The starting design was an 84-residue helical minibinder that lay against its target, an RES domain-containing protein from an unclassified Mesorhizobium, mainly by way of its third helix. All structures and binding effects described here were computed, and none was measured.

Target sequence: MHVYRIEHPNHPDEGPWQTGAVYRYDANRREDACSAYDHPGPRCSGEAGTALSHIFRQDRSARESYVFGFRSKTQLVLWFSSKAGRQAMQEAGTATLRVYEVAPEHVAKGNRQVAFKRDAARPVATLNLATFKPAGEC

Starting binder sequence: MDIKKLKLLFENFEKKVKKLHKSGSGSSNKRPFRKAYRKFKDKFEKIVDKYEEEFDDSDEVIELIEEGVKFVNKLRRRFRRRRR

Computed backbone of the complex, before any changes:
């Protein structure tokens, strides 16, 4: 299955919270878009009973093998709904959209996001966060 | 799949909000707007989740979702401000 992950273009283990890209998103999301922080984490009640919640409640070592992503561009846009905010993340050079192919057994699905084993995932595309078209490469 | 379902959902929600604005000229009654917003958001997310694999490659569907999420978030923010 495909999984969509916002990550540093040169440090794929670094997500948007680790790089600070989320702050660039929020500074540029404009008044009418939700903050990236207004969405539930894996342990909140909104994820109760999901495979995502289970991994992050009961197996602390599993957190080291998993990174966060989205099951679709749609799930991503529900979280990062501001195109201008996503454009600012992309333009800062600290985030891009990576598409991974990964077997479903290595994906822990939640209601608002997924976690997946990146070491078991194969990168298949790099997309621009604002347009979802192929990102430029060196 | 059904971009027609998303368009209809947005049209129905806009009509509902306009009707509530027309009948709720007293700005202190925010509960009907909050209820309508939650129902719209739940239906929107269910439609998107049901058809997500069919939506991912369509620029038109992504643009419609971005506009819809922007509209929903704009209303949510206005209701939060008025609630205070």
């Amino acid at each position: 299955m495909h999984v969509y992950r916002i990550e540093h273009p040169n440090h794929p283990d670094e997500g948007p919270w680790q790089t600070g890209a989320v702050y660039r998103y929020d500074a540029n999301r404009r008044e009418d878009a939700c903050s990236a922080y207004d969405h539930p984490g894996p342990r909140c009640s909104g994820e109760a009973g999901t495979a995502l919640s289970h991994i992050f409640r009961q197996d602390r070592s599993a957190r080291e093998s998993y990174v966060f992503g989205f099951r679709s561009k749609t799930q991503l846009v529900l979280w990062f709904s501001s195109k201008a905010g996503r454009q600012a993340m992309q333009e800062a050079g600290t985030a891009t959209l990576r598409v991974y192919e990964v077997a479903p057994e290595h994906v822990a699905k939640g209601n608002r996001q997924v976690a997946f084993k990146r070491d078991a995932a194969r990168p298949v595309a790099t997309l621009n966060l604002a347009t979802f078209k192929p990102a430029g490469e060196c | 799949m059904d971009i027609k379902k998303l368009k209809l959902l947005f049209e129905n929600f806009e009509k509902k909000v306009k009707k509530l604005h027309k009948s709720g000229s007293g700005s202190s009654n925010k509960r009907p707007f909050r209820k309508a917003y939650r129902k719209f958001k739940d239906k929107f997310e269910k439609i998107v989740d049901k058809y997500e694999e069919e939506f991912d490659d369509s620029d038109e569907v992504i643009e419609l979702i971005e506009e819809g999420v922007k509209f929903v978030n704009k209303l949510r923010r206005r209701f939060r401000r008025r609630r205070r």

On binder helix 3, Ile62, Ile65 and Val69 followed the target stretch from Lys73 to Ser81, with Ile62 also reaching target Phe132. Glu66, Lys70 and Arg77 of the same helix formed salt bridges with target Arg86, Asp32 and Glu31, respectively. On helix 2, Val48 rested against target Leu78 and Glu45 paired with target Arg112. In the loop joining these helices, Glu52 paired with target Arg71. Each mutant was built on the best design up to that point, called the incumbent, and compared with it.

## Mutant 1: Asp49→Leu

Compared with the starting design, the binder carrying Asp49→Leu showed essentially no change in predicted affinity. The aspartate, on helix 2, had no stable partner, whereas the leucine lay against target Leu78. Pairing two leucines is chemically reasonable, but the mutant also lost the hydrogen bond from binder Arg77 to the backbone of target Glu31, which may have offset any benefit. The substitution was not kept.

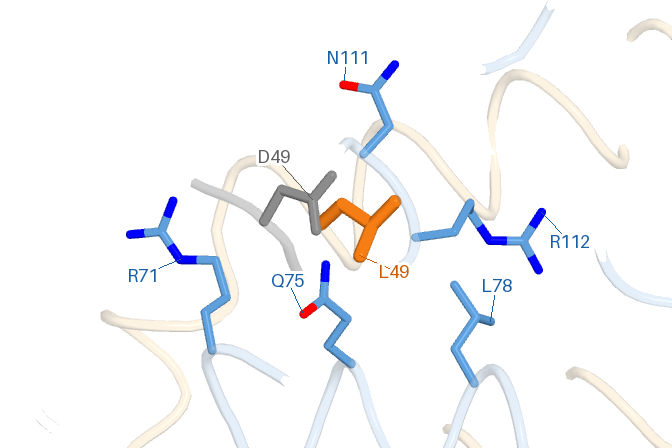
Asp49→Leu, with the old side chain in gray, the new one in orange, and target Arg71, Gln75, Leu78, Asn111 and Arg112 in blue. These views use one predicted model apiece and draw its polar contacts as dashes; the text follows the consensus of the predictions, so the two can differ.

## Mutant 2: Glu45→Tyr/Asp49→Asn

Glu45→Tyr/Asp49→Asn left the binder's modelled hold on the target tighter. Both positions lay on helix 2. Position 45 gave up its salt bridge with target Arg112 and instead set an aromatic ring against target Leu78, which Asn49 only grazed. Covering that hydrophobic side chain may have been worth more than the charge pair, although the two substitutions arrived together and neither could be credited alone. This mutant became the incumbent.

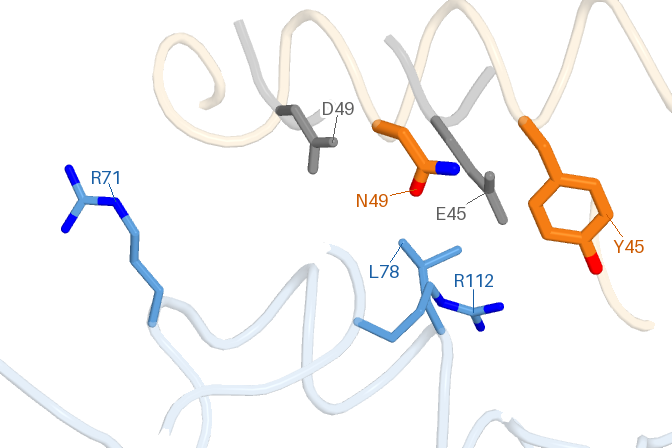
Glu45→Tyr/Asp49→Asn, shown with target Arg71, Leu78 and Arg112.

## Mutant 3: His21→Glu/Ile65→Leu

There was reason to expect that His21→Glu/Ile65→Leu made binding neither stronger nor weaker. Position 21, on helix 1, had no lasting contact with the target in either form. On helix 3, Leu65 kept the isoleucine's contact with target Thr74 but not with target Leu78. Meanwhile, binder Asp57 exchanged a hydrogen bond to target Thr74 for a salt bridge with target Lys73. These small trades apparently balanced, and the incumbent stayed.

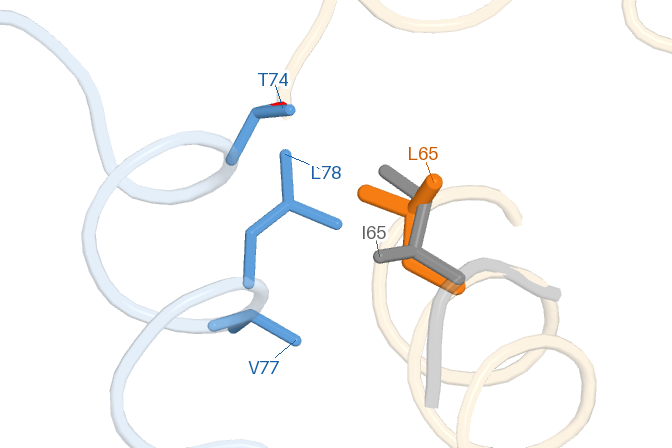
Ile65→Leu beside target Thr74, Val77 and Leu78.

## Mutant 4: Gly68→Ala

Given Gly68→Ala, the binder was predicted to bind the target far better. Neither residue at this helix 3 position made a steady contact with the target, but the binder as a whole shifted. Its Tyr37 came to lie against target Asp32 and Ala33, forming a hydrogen bond with the aspartate. In the loop, Glu52 lost its contacts with target Ser72 and Thr74, and Asp57 its hydrogen bond to that threonine.

Alanine favors a helix much more than glycine does, so the added methyl group may have steadied helix 3 or altered how the helices fitted together. The benefit was probably indirect, a reminder that a residue need not touch the target to matter. Ala68 was carried forward.

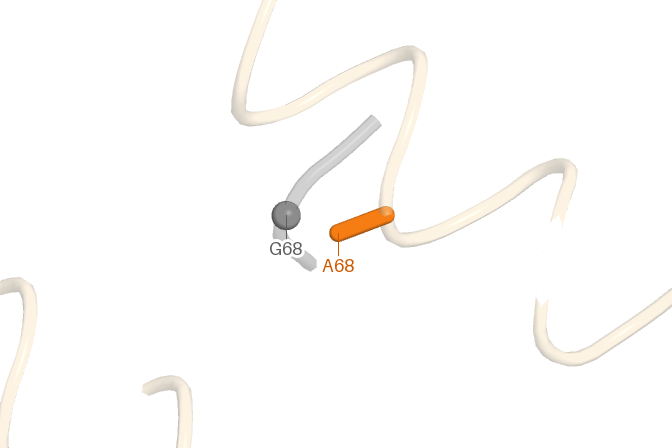
Gly68→Ala, with no target residue near enough to be drawn.

## Mutant 5: Lys41→Met

When Lys41→Met was introduced into the incumbent, predicted binding declined sharply. From helix 2, the lysine had formed a salt bridge with target Asp32 and hydrogen bonds to target Ser81 and the backbone of target Leu78. Methionine has a similar reach but lacks the charged amino group, and it found no stable partner. Binder Tyr37 also came away from target Asp32 and Ala33. New contacts from binder Ile62 and Asn73 evidently could not make up for this polar network, and Lys41 was retained.

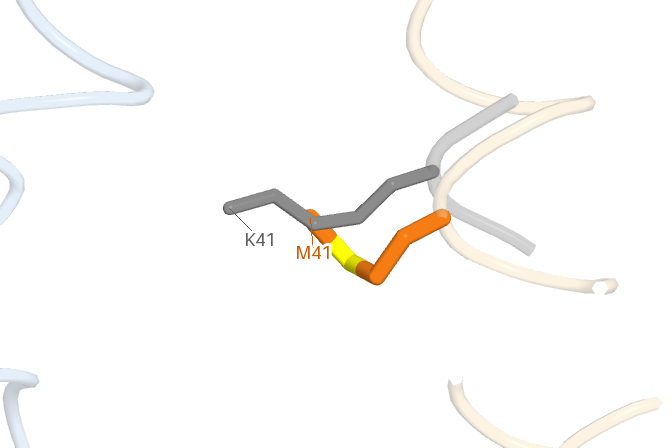
Lys41→Met, with the old binder overlaid on the new pose and no target residue close enough to appear.

## Mutant 6: Ser58→Thr

Relative to the incumbent, the binder carrying Ser58→Thr showed about the same computed affinity. This loop position only brushed target Thr74 before and after, so the extra methyl group seemed to have little to engage. Elsewhere, binder Arg38 gained a contact with target Cys34, while binder Asp56 and Arg76 lost interactions with target Arg71 and Arg30, respectively. The serine stayed.

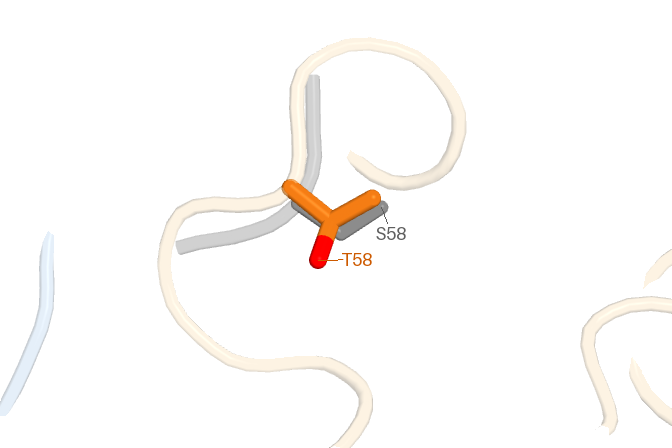
Ser58→Thr, with no target residue within drawing distance.

## Mutant 7: Tyr37→Arg

Tyr37→Arg left the predicted hold on the target looser than the incumbent's. The tyrosine, on helix 2, had covered target Asp32, Ala33 and Cys34 and hydrogen-bonded to the aspartate. An arginine might seem a natural partner for that acid, yet it settled on nothing. The salt bridges from binder Arg38 to target Asp38 and from binder Lys41 to target Asp32 also disappeared, as did the hydrogen bond from binder Tyr45 to the backbone of target Trp79. The ring may have helped seat this whole face of the helix, and it was retained.

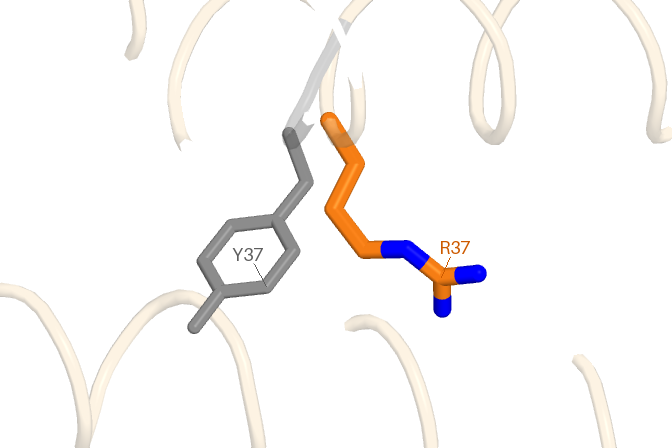
Tyr37→Arg, with the old binder superimposed on the new pose and no target residue near enough to show.

## Mutant 8: Asp57→Asn/Val69→Ser

Asp57→Asn/Val69→Ser was expected to make binding stronger. In the loop, Asn57 preserved the aspartate's contact with target Lys73 and its hydrogen bond to that residue's backbone. It also leaned on target Ser72 and used its own backbone to hydrogen-bond to target Thr74. On helix 3, the smaller Ser69 still met target Ser81 but no longer reached target Glu31 or Asp32, and binder Tyr37 stopped resting on that aspartate.

A better-seated loop is a plausible explanation, as is the removal of a hydrophobic valine from beside two acids. The mutant could not distinguish them, and both substitutions entered the incumbent.

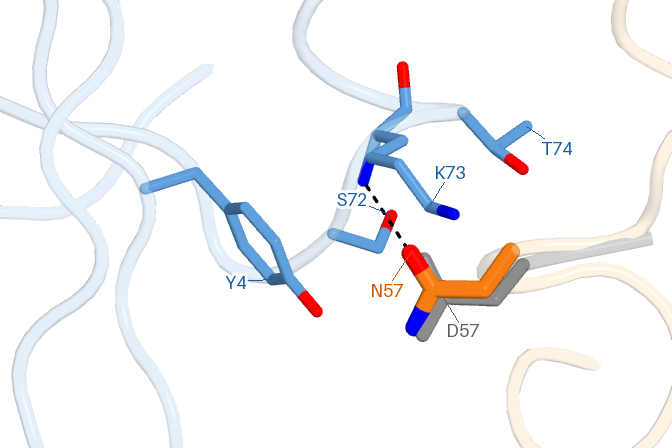
Asp57→Asn with target Tyr4, Ser72, Lys73 and Thr74.

## Mutant 9: Asn73→Thr

With Asn73→Thr, the binder was predicted to bind much as before. The asparagine, on helix 3, had lain against target Arg30 and Glu31 and hydrogen-bonded to the arginine's backbone. Threonine made only glancing contact with target Arg29 and Asp32. The lost interactions apparently contributed little, as can happen where water is an equally good partner. The incumbent was unchanged.

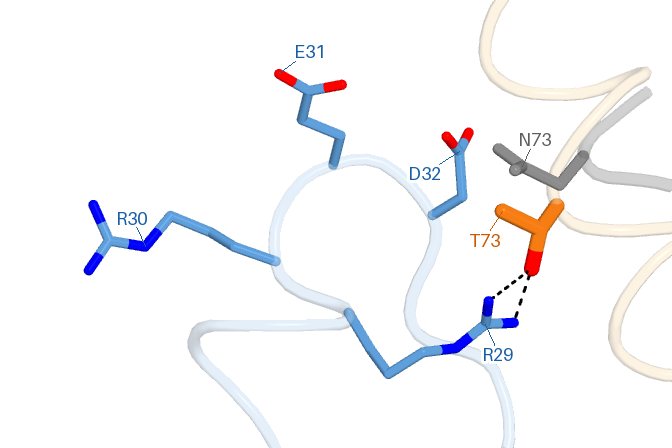
Asn73→Thr alongside target Arg29, Arg30, Glu31 and Asp32.

## Mutant 10: Lys30→Arg/Asp56→Glu

When Lys30→Arg/Asp56→Glu was introduced, modelled binding declined. Position 30, on helix 2, had no stable target partner as either residue, which points toward the loop without proving it responsible. There, Asp56 had formed a salt bridge with target Arg71 and a hydrogen bond to target Ser72. Glu56 kept the salt bridge but bonded to target Ser72 and Thr74 through its backbone. Binder Asn57 lost its own contacts with those two residues, and binder Asn49 its hydrogen bond to target Arg71. One extra methylene may have been enough to displace the loop. Neither substitution was kept.

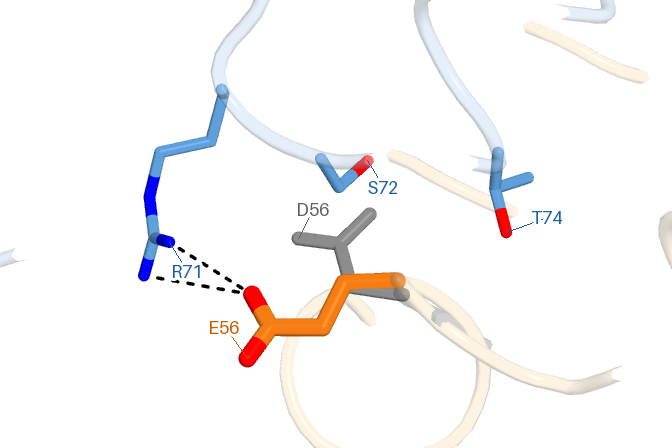
Asp56→Glu with target Arg71, Ser72 and Thr74.

## Mutant 11: Asp42→Glu/Phe55→Leu

Against the incumbent, the binder carrying Asp42→Glu/Phe55→Leu showed no appreciable change in predicted affinity. Either acid at position 42, on helix 2, paired with target Arg112. Loop position 55 hydrogen-bonded to target Thr74 through its backbone, which leucine supplied just as phenylalanine had. The survival of both interactions probably accounted for the result, and the pair was not adopted.

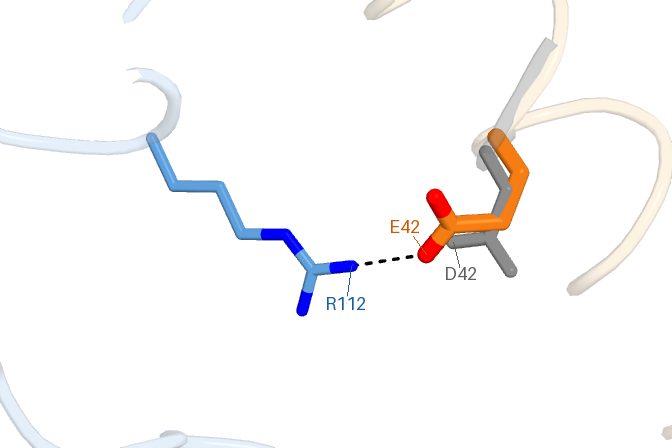
Asp42→Glu next to target Arg112.

## Mutant 12: Asp56→Asn/Ile62→Lys

Asp56→Asn/Ile62→Lys left the computed hold on the target much looser. In the loop, neutral Asn56 kept the hydrogen bond to target Ser72 but lost the salt bridge with target Arg71. On helix 3, Ile62 had nestled among target Lys73, Thr74, Val77 and Phe132. Lysine lost the threonine contact and brought a positive charge to a largely hydrophobic site that already had a lysine beside it.

Binder Val48, Asn49 and Asn57 also lost contacts, although Tyr37 and Lys41 gained some. Either substitution could have done the damage, and both were discarded.

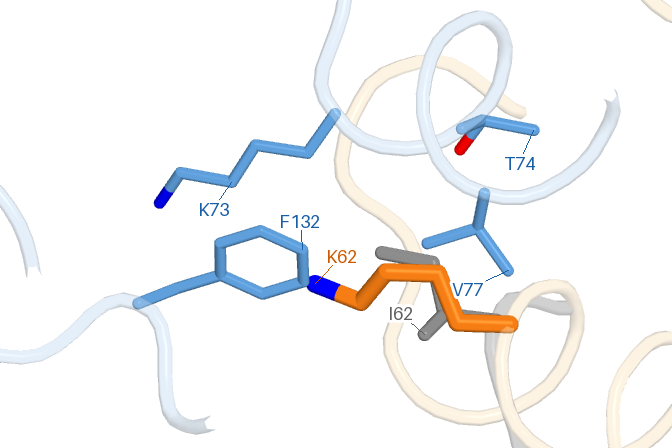
Ile62→Lys among target Lys73, Thr74, Val77 and Phe132.

## Mutant 13: Glu52→Asp/Val72→Leu

The expectation for Glu52→Asp/Val72→Leu was binding neither stronger nor weaker than the incumbent's. From the loop, Glu52 had formed salt bridges with target Arg71 and Lys109, whereas the shorter aspartate scarcely reached the arginine. On helix 3, Leu72 just touched target Ala33, where valine had made no steady contact. The salt bridges may have been worth little, though this pair alone could not exclude compensation by the leucine. The incumbent stood.

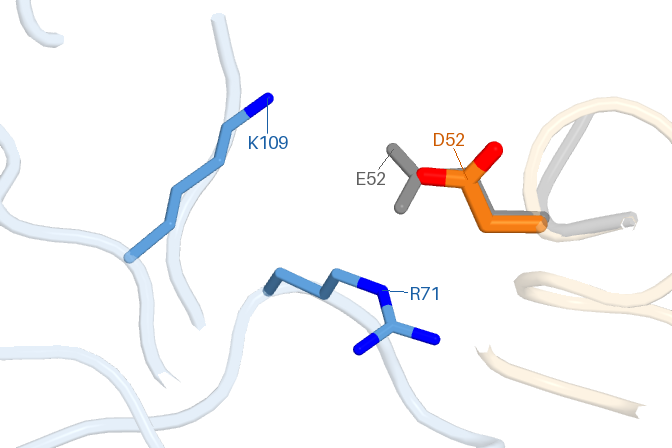
Glu52→Asp with target Arg71 and Lys109.

## Mutant 14: Asn73→Leu

Given Asn73→Leu, the binder was predicted to bind no differently. Leucine's side chain could not reproduce the hydrogen bond to the backbone of target Arg30, and it merely skimmed target Arg29. Together with the earlier threonine, this suggested that the helix 3 position tolerated both polar and nonpolar residues because little depended on it. Asn73 remained.

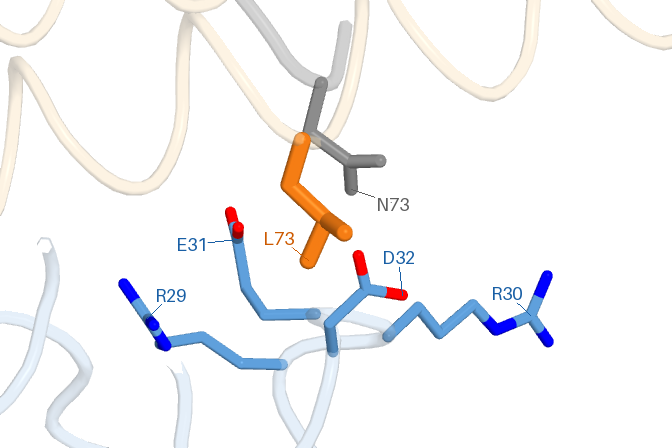
Asn73→Leu, shown with target Arg29, Arg30, Glu31 and Asp32.

## Mutant 15: Ile62→Phe

When Ile62→Phe was placed in the incumbent, predicted binding fell steeply. The ring touched the same target residues as the isoleucine had, namely Lys73, Thr74, Val77 and Phe132, so the local contacts did not explain the result. Farther away, binder Lys41 lost its hydrogen bond to target Ser81, and binder Tyr45 lost those to the backbone of target Leu78 and Trp79. Binder Asp56 acquired contacts with target Lys73. The bulkier residue on helix 3 may have tilted the binder at the expense of helix 2, and Ile62 was kept.

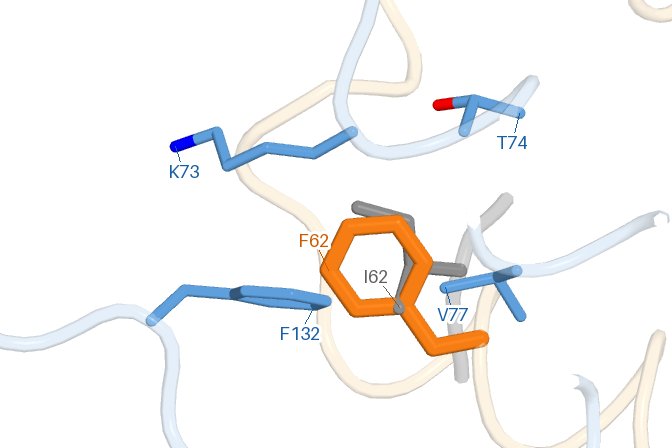
Ile62→Phe beside target Lys73, Thr74, Val77 and Phe132.

## Mutant 16: Glu52→Asn

Compared with the incumbent, the binder carrying Glu52→Asn showed essentially unchanged modelled affinity. The loop again lost its salt bridges from this position to target Arg71 and Lys109, keeping only a faint contact with the arginine, while binder Asn57 gained a hydrogen bond to target Tyr4. This supported the inference that the charge pairs of Glu52 were dispensable, perhaps because binder Asp56 also engaged target Arg71. The substitution was not carried forward.

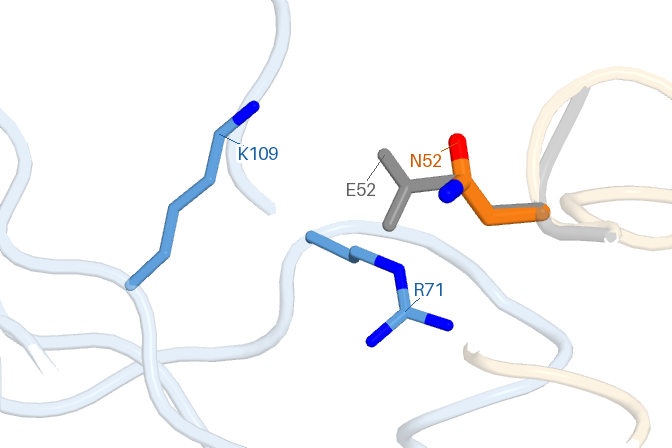
Glu52→Asn near target Arg71 and Lys109.

## Mutant 17: Lys41→Tyr/Asp42→Arg

Lys41→Tyr/Asp42→Arg left the binder's predicted hold looser. On helix 2, Tyr41 lay against target Leu78 but lacked the lysine's hydrogen bonds to that residue's backbone and to target Ser81. Arg42 replaced a salt bridge to target Arg112 with a marginal contact between like charges. Binder Asn73 gained a contact with target Asp32. Both substitutions removed complementary polar chemistry, so either may have contributed, and neither was kept.

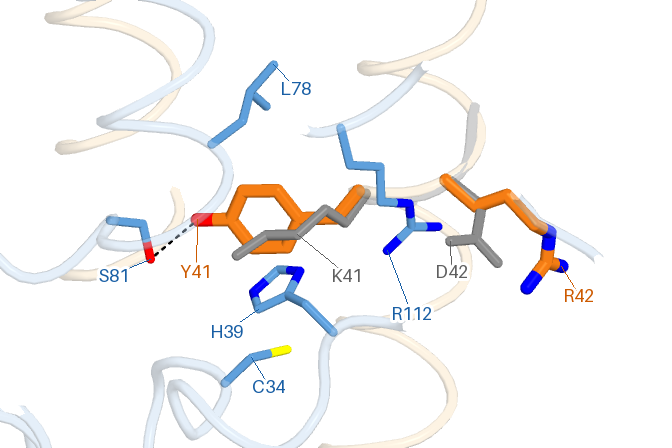
Lys41→Tyr/Asp42→Arg with target Cys34, His39, Leu78, Ser81 and Arg112.

## The final design

The best design overall was mutant 8, which carried Glu45→Tyr/Asp49→Asn/Asp57→Asn/Gly68→Ala/Val69→Ser relative to the start. It was predicted to bind far better than the starting design, and its interface was modelled with confidence.

Final binder sequence: MDIKKLKLLFENFEKKVKKLHKSGSGSSNKRPFRKAYRKFKDKFYKIVNKYEEEFDNSDEVIELIEEASKFVNKLRRRFRRRRR

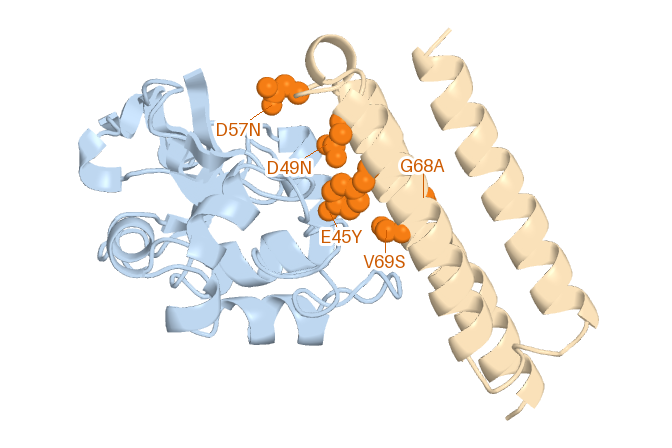
The whole final complex, with the target in pale blue, the binder in pale orange and the side chains that differ from the start as orange spheres.

## What this target wants from a binder

The predictions favored a binder that gripped the target stretch from Arg71 to Ser81 with two helices and the loop between them. On helix 2, they favored tyrosine at 37 against target Ala33 and Cys34, and lysine at 41 to donate hydrogen bonds to target Ser81 and the backbone of target Leu78. Either acid at 42 could pair with target Arg112. Tyr45 and Asn49 were favored as a pair, the first covering target Leu78 and the second ultimately bonding to target Arg71 and Asn111.

In the loop, the preferred arrangement had a short acid at 56, facing target Arg71 and Ser72, and a neutral amide at 57, though the evidence for both came from double mutants. On helix 3, the predictions favored a medium-sized aliphatic residue, isoleucine, at 62 against target Val77 and Phe132, and alanine over glycine at 68. A small polar serine at 69 was favored jointly with Asn57. Binder positions 52, 58 and 73 tolerated the replacements tried.

The predictions argued against arginine at binder position 37, removing the lysine at 41, and an aromatic ring at 62. Less directly, they argued against a positive charge at 42 or 62 and against lengthening or neutralizing Asp56. The unfavorable mutants often lost contacts well beyond the substituted residue, which suggested that a side chain had to suit the seating of the whole binder as well as its nearest partners.